Reading nanobody mutants against excinuclease ABC subunit B

The target is excinuclease ABC subunit B from Maritimibacter sp., possibly a single domain of it: MRAIHLVVPALAVLAACATTPRQSCEATYRNQLATVRSEIRDTEQVLQRGFRLVPTLSTFGPHYCLSPGGHVRPCFGNEEGPMFDKRPINRRAETAKLTALRQEETRLTAGLAQCAVQYPE

The starting nanobody, numbered sequentially rather than by an antibody scheme: QVKLEESGGGSVQAGGSLRLSCAASGHLLGINIMGWFRQVPGKEREGVARIDTDDGRTWYADSVRDRFTISQDNAKNTVYLQMNSLKLEDTAIYYCTLKSFSRSSVEKYITVWGQGTQVTVSS

A model of the two together, with the target as the first chain:
């Protein structure tokens, strides 16, 4: 009879480490939202500046570098950090991508809110 | 942590061929630049070939252009360097390299170097 008290506290401690159904539901949407929001910010920056940066493959010649704080500057030759080249964008395609990403953000935000409805605390 | 698994080095006679392989494993960030540097002891490392495995762009050093071909198998995160018409001056240690860039913040990247693979060309 006294062994039941010891088992219950130990099981309660182990159960407290487990993810709840609500936490599991919410984690799935939060991970997808983080990815989508990162892609939105990237696409917005690309539309604002009018080009994409891609890593250069050449070790020689004029390229672009990033300063601390994320500013794009020209650089030449063997810099310490990575160098980049500009890639032209299709503005219509990038705008369509941004629209689709914002629609997906709305869908995922609604899905996250639904986790609280389906798994009330 | 990202690891590079290199293979394919060895000895050949001048005019022969070798194929190097480099497989990346672990959590890559998005845009992956893979390739080889080589180093003759006592000399500076030099770039040999690079491929952007995301968009397929390639680059070759002038000394190997038209003799070496870099290619990829994205299903295995693996790149290959086909080295044809090998010359004595191609004798070096060949290091696989990886730079992996975040798509959303290209200033965020990692660099990984392989252990190196000896290539020896004899007459």
């Amino acid at each position: 009879m006294r062994a039941i008290h010891l088992v219950v506290p130990a099981l309660a401690v182990l159960a407290a480490c487990a993810t709840t159904p609500r936490q599991s539901c919410e984690a799935t949407y939060r991970n997808q939202l983080a990815t989508v929001r990162s892609e939105i910010r990237d696409t917005e920056q690309v539309l604002q500046r009018g080009f994409r940066l891609v890593p250069t493959l050449s070790t020689f010649g004029p390229h672009y570098c990033l300063s601390p704080g994320g500013h794009v500057r020209p650089c030449f030759g063997n810099e310490e950090g990575p160098m980049f080249d500009k890639r032209p964008i299709n503005r219509r395609a990038e705008t369509a991508k941004l629209t689709a990403l914002r629609q997906e953000e709305t869908r995922l935000t609604a899905g996250l809110a639904q986790c609280a409805v389906q798994y009330p605390e | 942590q990202v690891k590079l698994e290199e293979s394919g080095g060895g000895s050949v006679q001048a005019g022969g061929s070798l194929r190097l392989s480099c497989a990346a494993s672990g959590h890559l960030l998005g845009i992956n630049i893979m390739g080889w540097f080589r180093q003759v002891p006592g000399k500076e490392r030099e770039g040999v070939a690079r491929i952007d495995t995301d968009d397929g762009r390639t680059w070759y050093a002038d000394s190997v252009r038209d003799r070496f071909t870099i290619s990829q198998d994205n299903a295995k995160n693996t790149v290959y360097l086909q080295m044809n018409s090998l010359k004595l001056e191609d004798t070096a240690i060949y290091y696989c390299t990886l730079k992996s860039f975040s798509r959303s913040s290209v200033e965020k990247y990692i660099t990984v170097w392989g252990q190196g693979t000896q290539v020896t060309v004899s007459s």

All structures and binding effects described here are computed predictions, not measurements.

What happens with I31V/R103K/E107D, one change in the binder's CDR1 loop and two in CDR3?

Prediction: computed binding stays about level. Val31 rests on the target's Pro55 as isoleucine did, and the two CDR3 residues give up only glancing contacts. Elsewhere the binder gains packing on the target's Thr59 but loses its hold on Ser38 and its salt bridge to Arg87, perhaps an even trade. The starting design is kept.

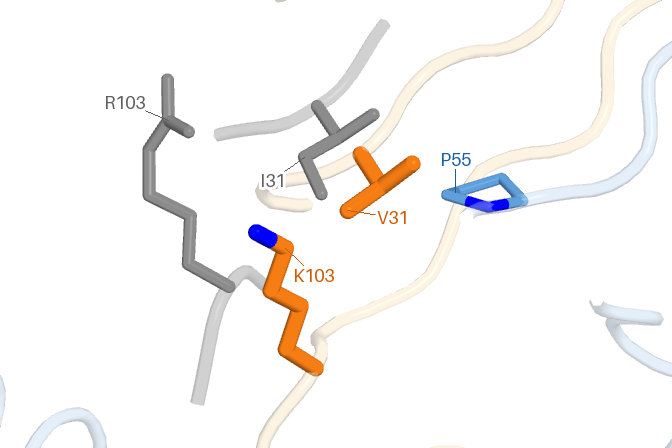
I31V and R103K are shown with the target's Pro55, with old side chains gray, new ones orange and target residues blue. Each close-up shows one of several predicted models, with close polar atoms joined by dashes; the text counts only contacts that most of the models share.

How does the binder respond to D55S/R57K in CDR2 together with S104M in CDR3?

Prediction: binding is far weaker, and the mutant has no reliable modelled placement. Originally, the binder's Asp55 pairs with the target's Arg87, Arg57 lies against Val54 and Leu57 while hydrogen-bonding to the Pro55 backbone, and Ser104 bonds to Ser38. Disturbing three polar contacts at once may be too much, though no single change can be blamed.

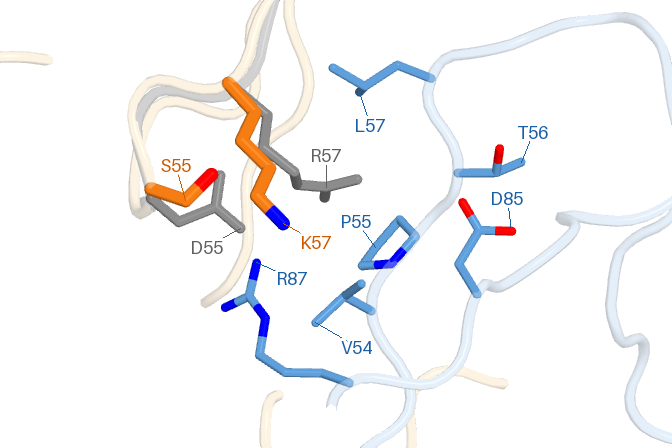
R57K and D55S, laid onto the earlier pose, appear with target residues including Val54, Pro55, Leu57 and Arg87.

What about I33L in CDR1 combined with F101G/Y109L in CDR3?

Prediction: computed binding drops sharply, with no dependable pose. In the starting design, the binder's Ile33 covers the target's Pro55 and Leu57, Phe101 covers Pro55, Pro82 and Phe84, and Tyr109 meets Pro82. Aromatic rings stack well against prolines, so removing two plausibly empties this hydrophobic patch.

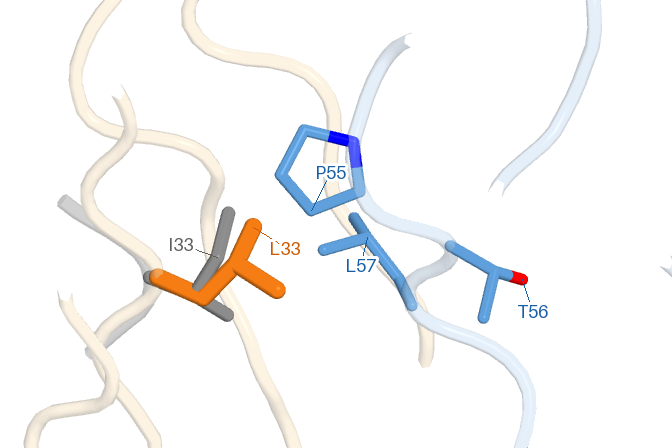
I33L is laid onto the earlier pose beside the target's Pro55, Thr56 and Leu57.

What does the CDR3 change Y109R do alone?

Prediction: this mutant's binding is much weaker, and its position on the target becomes uncertain. The binder's Tyr109 had rested on the target's Pro82. A flexible, charged arginine is probably a poor substitute for a flat ring on that nonpolar surface.

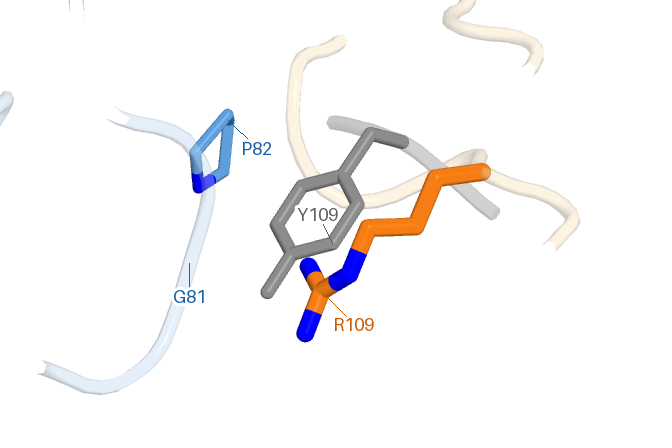
Y109R is shown next to the target's Gly81 and Pro82.

Where does I33V/F101L/Y109N, spanning CDR1 and CDR3, leave the binder?

Prediction: computed binding falls steeply, again without a trustworthy pose. The binder's positions 33 and 101 stay hydrophobic but offer less surface to the target's Pro55, while a small amide replaces the ring on Pro82. Since changing Tyr109 alone can be so costly, the separate effects of Val33 and Leu101 remain unknown.

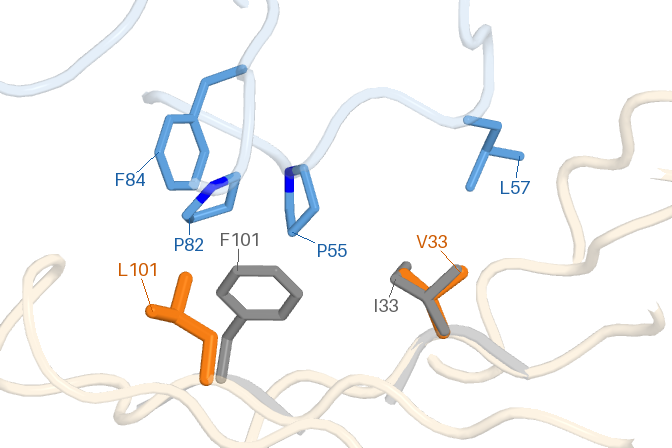
F101L and I33V, laid onto the earlier pose, are drawn with the target's Pro55, Leu57, Pro82 and Phe84.

What follows from three CDR3 changes, S105Y/K108R/I110T?

Prediction: binding is stronger. None of the three original residues touches the target steadily. Now the binder's Tyr105 lies against Asp42 and Val46 on a target helix and hydrogen-bonds to Gln45, while Arg108 bonds to Ser38 and forms a salt bridge with Asp42. Thr110 makes no lasting contact.

The binder also shifts, bringing its framework Phe37 against the target's Glu79 and Glu80 and its Gly47 backbone to Asn78, while losing some CDR1 and CDR2 contacts. The new grip on the helix probably outweighs those losses. All three changes carry forward in the best design so far.

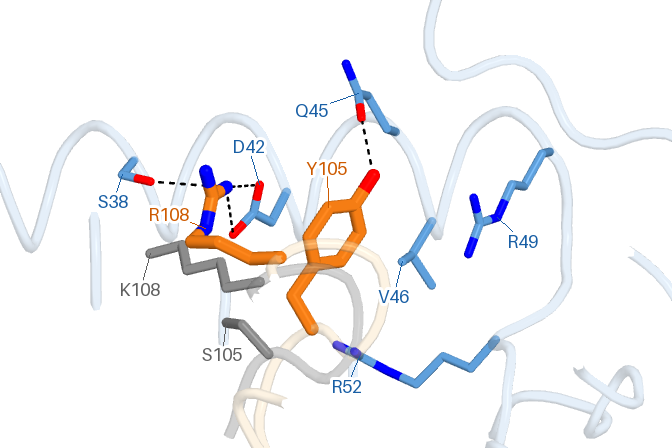
S105Y and K108R, with the old binder laid onto the new pose, face target residues including Ser38, Asp42, Gln45 and Val46.

What if D54S in CDR2 accompanies two CDR3 reversions, Y105S/R108K?

Prediction: computed binding goes down a long way. The binder's position 54 has no stable contact either way, but Ser105 and Lys108 release the target helix, and several starting contacts return as the pose shifts. Lysine keeps the positive charge without keeping the salt bridge, suggesting that charge alone is insufficient here.

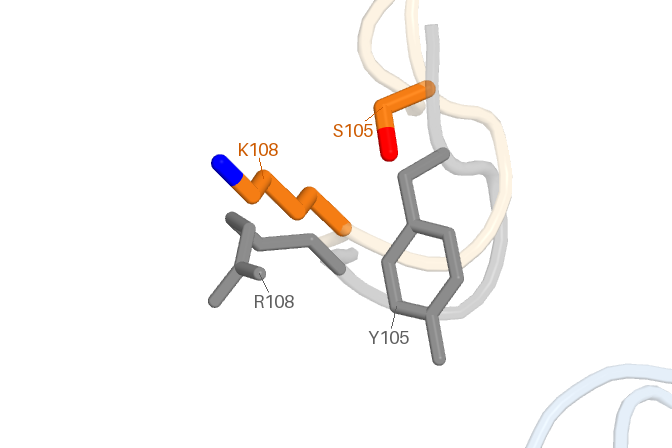
Y105S and R108K are shown with the old binder laid onto the new pose and no target residue near enough to draw.

How does R50N in CDR2 fare alongside Y105F/V106L in CDR3?

Prediction: binding weakens. The binder's Phe105 has no hydroxyl to offer the target's Gln45 and moves from Asp42 and Val46 to Arg41. Leu106 keeps the target's Leu53 and Phe84 but loses Pro55, and Asn50 trades a hydrogen bond to Asn78 for one to the Leu57 backbone. The missing hydroxyl is a reasonable suspect, but three changes and a shifted pose leave the cause open.

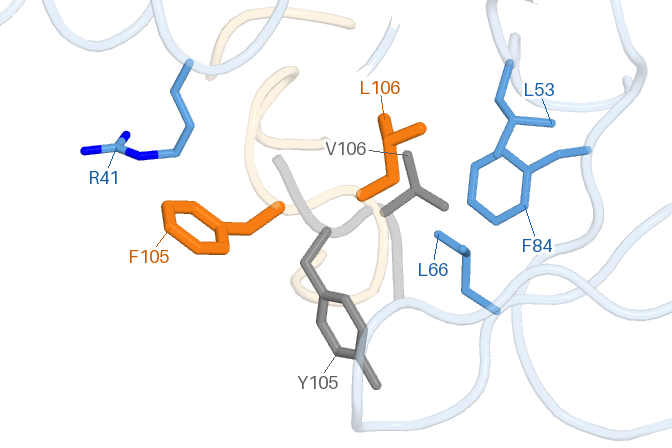
V106L and Y105F, with the old binder laid onto the new pose, appear among the target's Arg41, Leu53, Leu66 and Phe84.

What comes of D52L in CDR2?

Prediction: computed binding is essentially unchanged. The binder's Asp52 only grazes the target's Leu57, whereas leucine packs against it. The pairing is chemically sensible, and the contacts do not explain why it brings no gain. Asp52 stays.

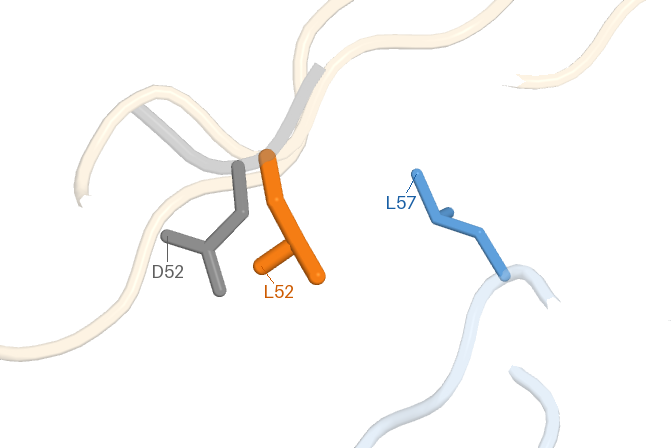
D52L is shown beside the target's Leu57.

What is the effect of Y105L alone in CDR3?

Prediction: the mutant binds far more weakly. Leucine retains none of the binder's Tyr105 contacts with the target's Asp42, Gln45 and Val46. The pose shifts, and the framework leaves the target's loop from Asn78 to Glu80. Hydrophobicity alone does not appear to satisfy this partly polar helix face.

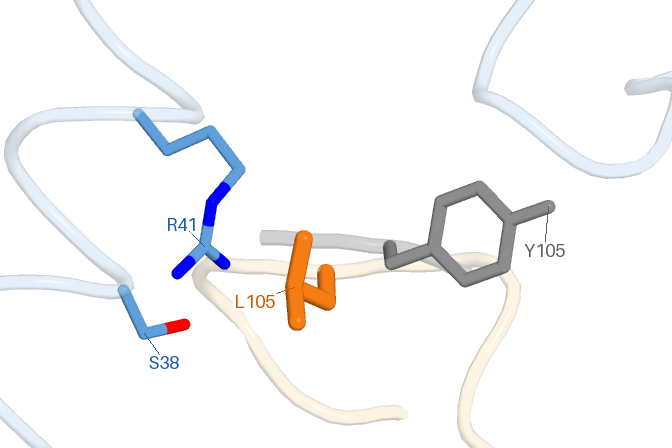
Y105L, with the old binder laid onto the new pose, is drawn with the target's Ser38 and Arg41.

And Y109V, further along CDR3?

Prediction: computed binding plunges, and no convincing pose emerges. In the best design so far, the binder's Tyr109 spans the target's Leu66 and Pro82. Valine is nonpolar but probably too short to bridge them. With the arginine result, this points to a need for a broad ring.

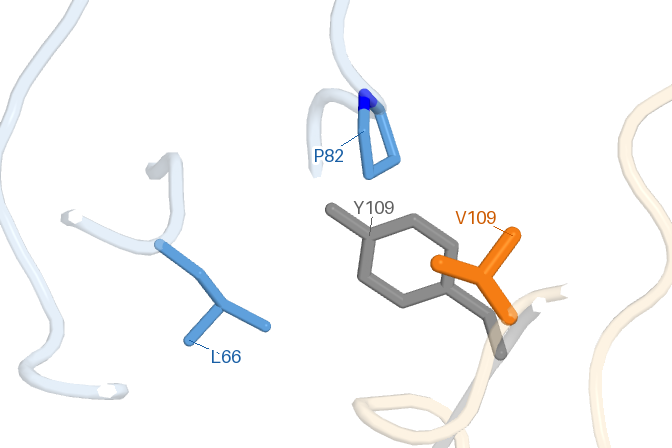
Y109V is shown with the target's Leu66 and Pro82.

How does the binder take Y105N in CDR3?

Prediction: computed binding goes down. Asparagine can form hydrogen bonds, yet it finds no steady partner, presumably lacking tyrosine's reach to the target's Gln45. The binder's Phe37 also leaves the target's Glu79 and Glu80. The loss is smaller than with leucine, possibly because the overall pose holds.

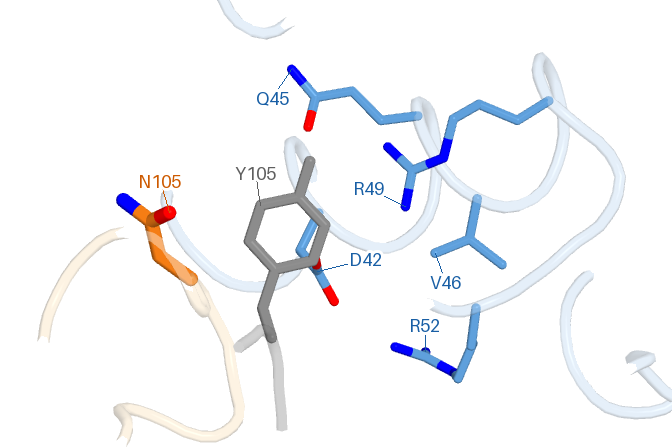
Y105N is shown with the target's Asp42, Gln45, Val46, Arg49 and Arg52.

What about Y105H at the same position?

Prediction: binding is much weaker. The binder's His105 hydrogen-bonds to the target's Ser38 instead of engaging Asp42, Gln45 and Val46, and the pose shifts with the loss of framework contacts. A polar ring is apparently not enough; tyrosine's combination of size and a distant hydroxyl seems to matter.

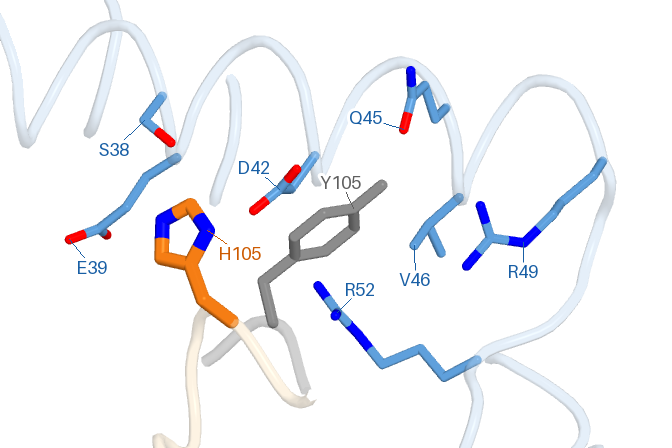
Y105H, with the old binder laid onto the new pose, appears with target residues including Ser38, Asp42, Gln45 and Val46.

What does K99Y, near the start of CDR3, bring?

Prediction: computed binding goes up. Like lysine, the binder's Tyr99 hydrogen-bonds to the target's Glu80 backbone and lies over Gly81 and Pro82. Its partners are the same, so the gain may come from a rigid ring fitting this loop better than a flexible, charged chain. CDR2 also picks up contacts with the target's Leu57 and Ser58, although the bond to Asn78 from the binder's Gly47 disappears. K99Y joins the best design so far.

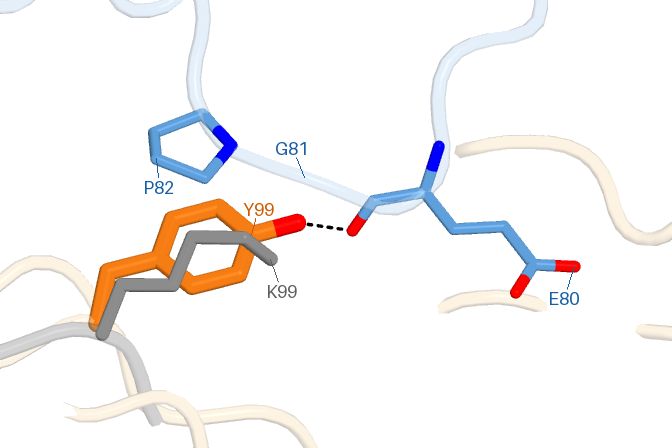
K99Y is shown against the target's Glu80, Gly81 and Pro82.

What results from I51T in CDR2 with S104G/R108H in CDR3?

Prediction: binding is far weaker. The binder's His108 hydrogen-bonds to the target's Asp42 but loses arginine's salt bridge and its bond to Ser38. Gly104 no longer makes a backbone hydrogen bond to the target's Arg52, while position 51 merely brushes Leu57 before and after. A mostly neutral histidine and a more flexible loop could both contribute.

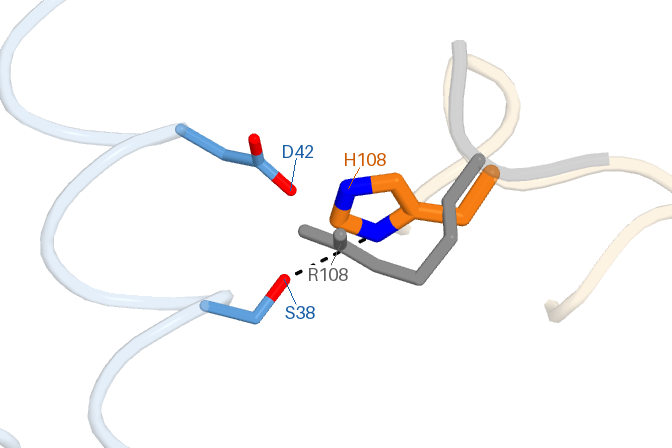
R108H is shown with the target's Ser38 and Asp42.

The best design overall carries K99Y/S105Y/K108R/I110T and has a confidently modelled interface, with predicted binding far stronger than at the start: QVKLEESGGGSVQAGGSLRLSCAASGHLLGINIMGWFRQVPGKEREGVARIDTDDGRTWYADSVRDRFTISQDNAKNTVYLQMNSLKLEDTAIYYCTLYSFSRSYVERYTTVWGQGTQVTVSS

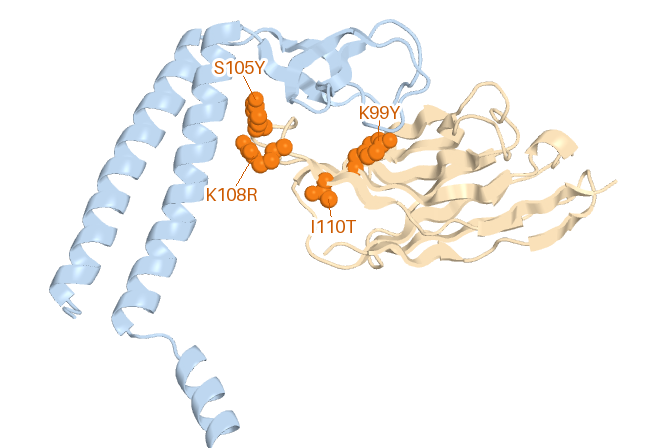
The final complex shows the target in pale blue, the binder in pale orange and side chains differing from the start as orange spheres.

The predictions favor a binder whose CDR3 holds both a helix and a hydrophobic patch. On the helix, they favor tyrosine at binder position 105, packing on the target's Asp42 and bonding to Gln45, alongside arginine at 108 for Ser38 and Asp42. On the patch, they favor tyrosine at 109 across the target's Leu66, Pro82 and Phe84, and tyrosine at 99 along Glu80 to Pro82.

The binder's Phe101 and Val106 add nonpolar cover over the target's Pro55 and Phe84, though neither is tested alone. Further support comes from CDR2 around the target's Leu57, and from salt bridges joining the binder's Arg45 to Glu80 and Glu107 to Arg49.

The changes to avoid are those that replace Tyr105 with a shorter or purely nonpolar side chain, or strip the ring from position 109. Replacing Arg108 also looks risky, although that evidence comes from combined changes. Extra hydrophobic contact at binder position 52 offers no predicted advantage.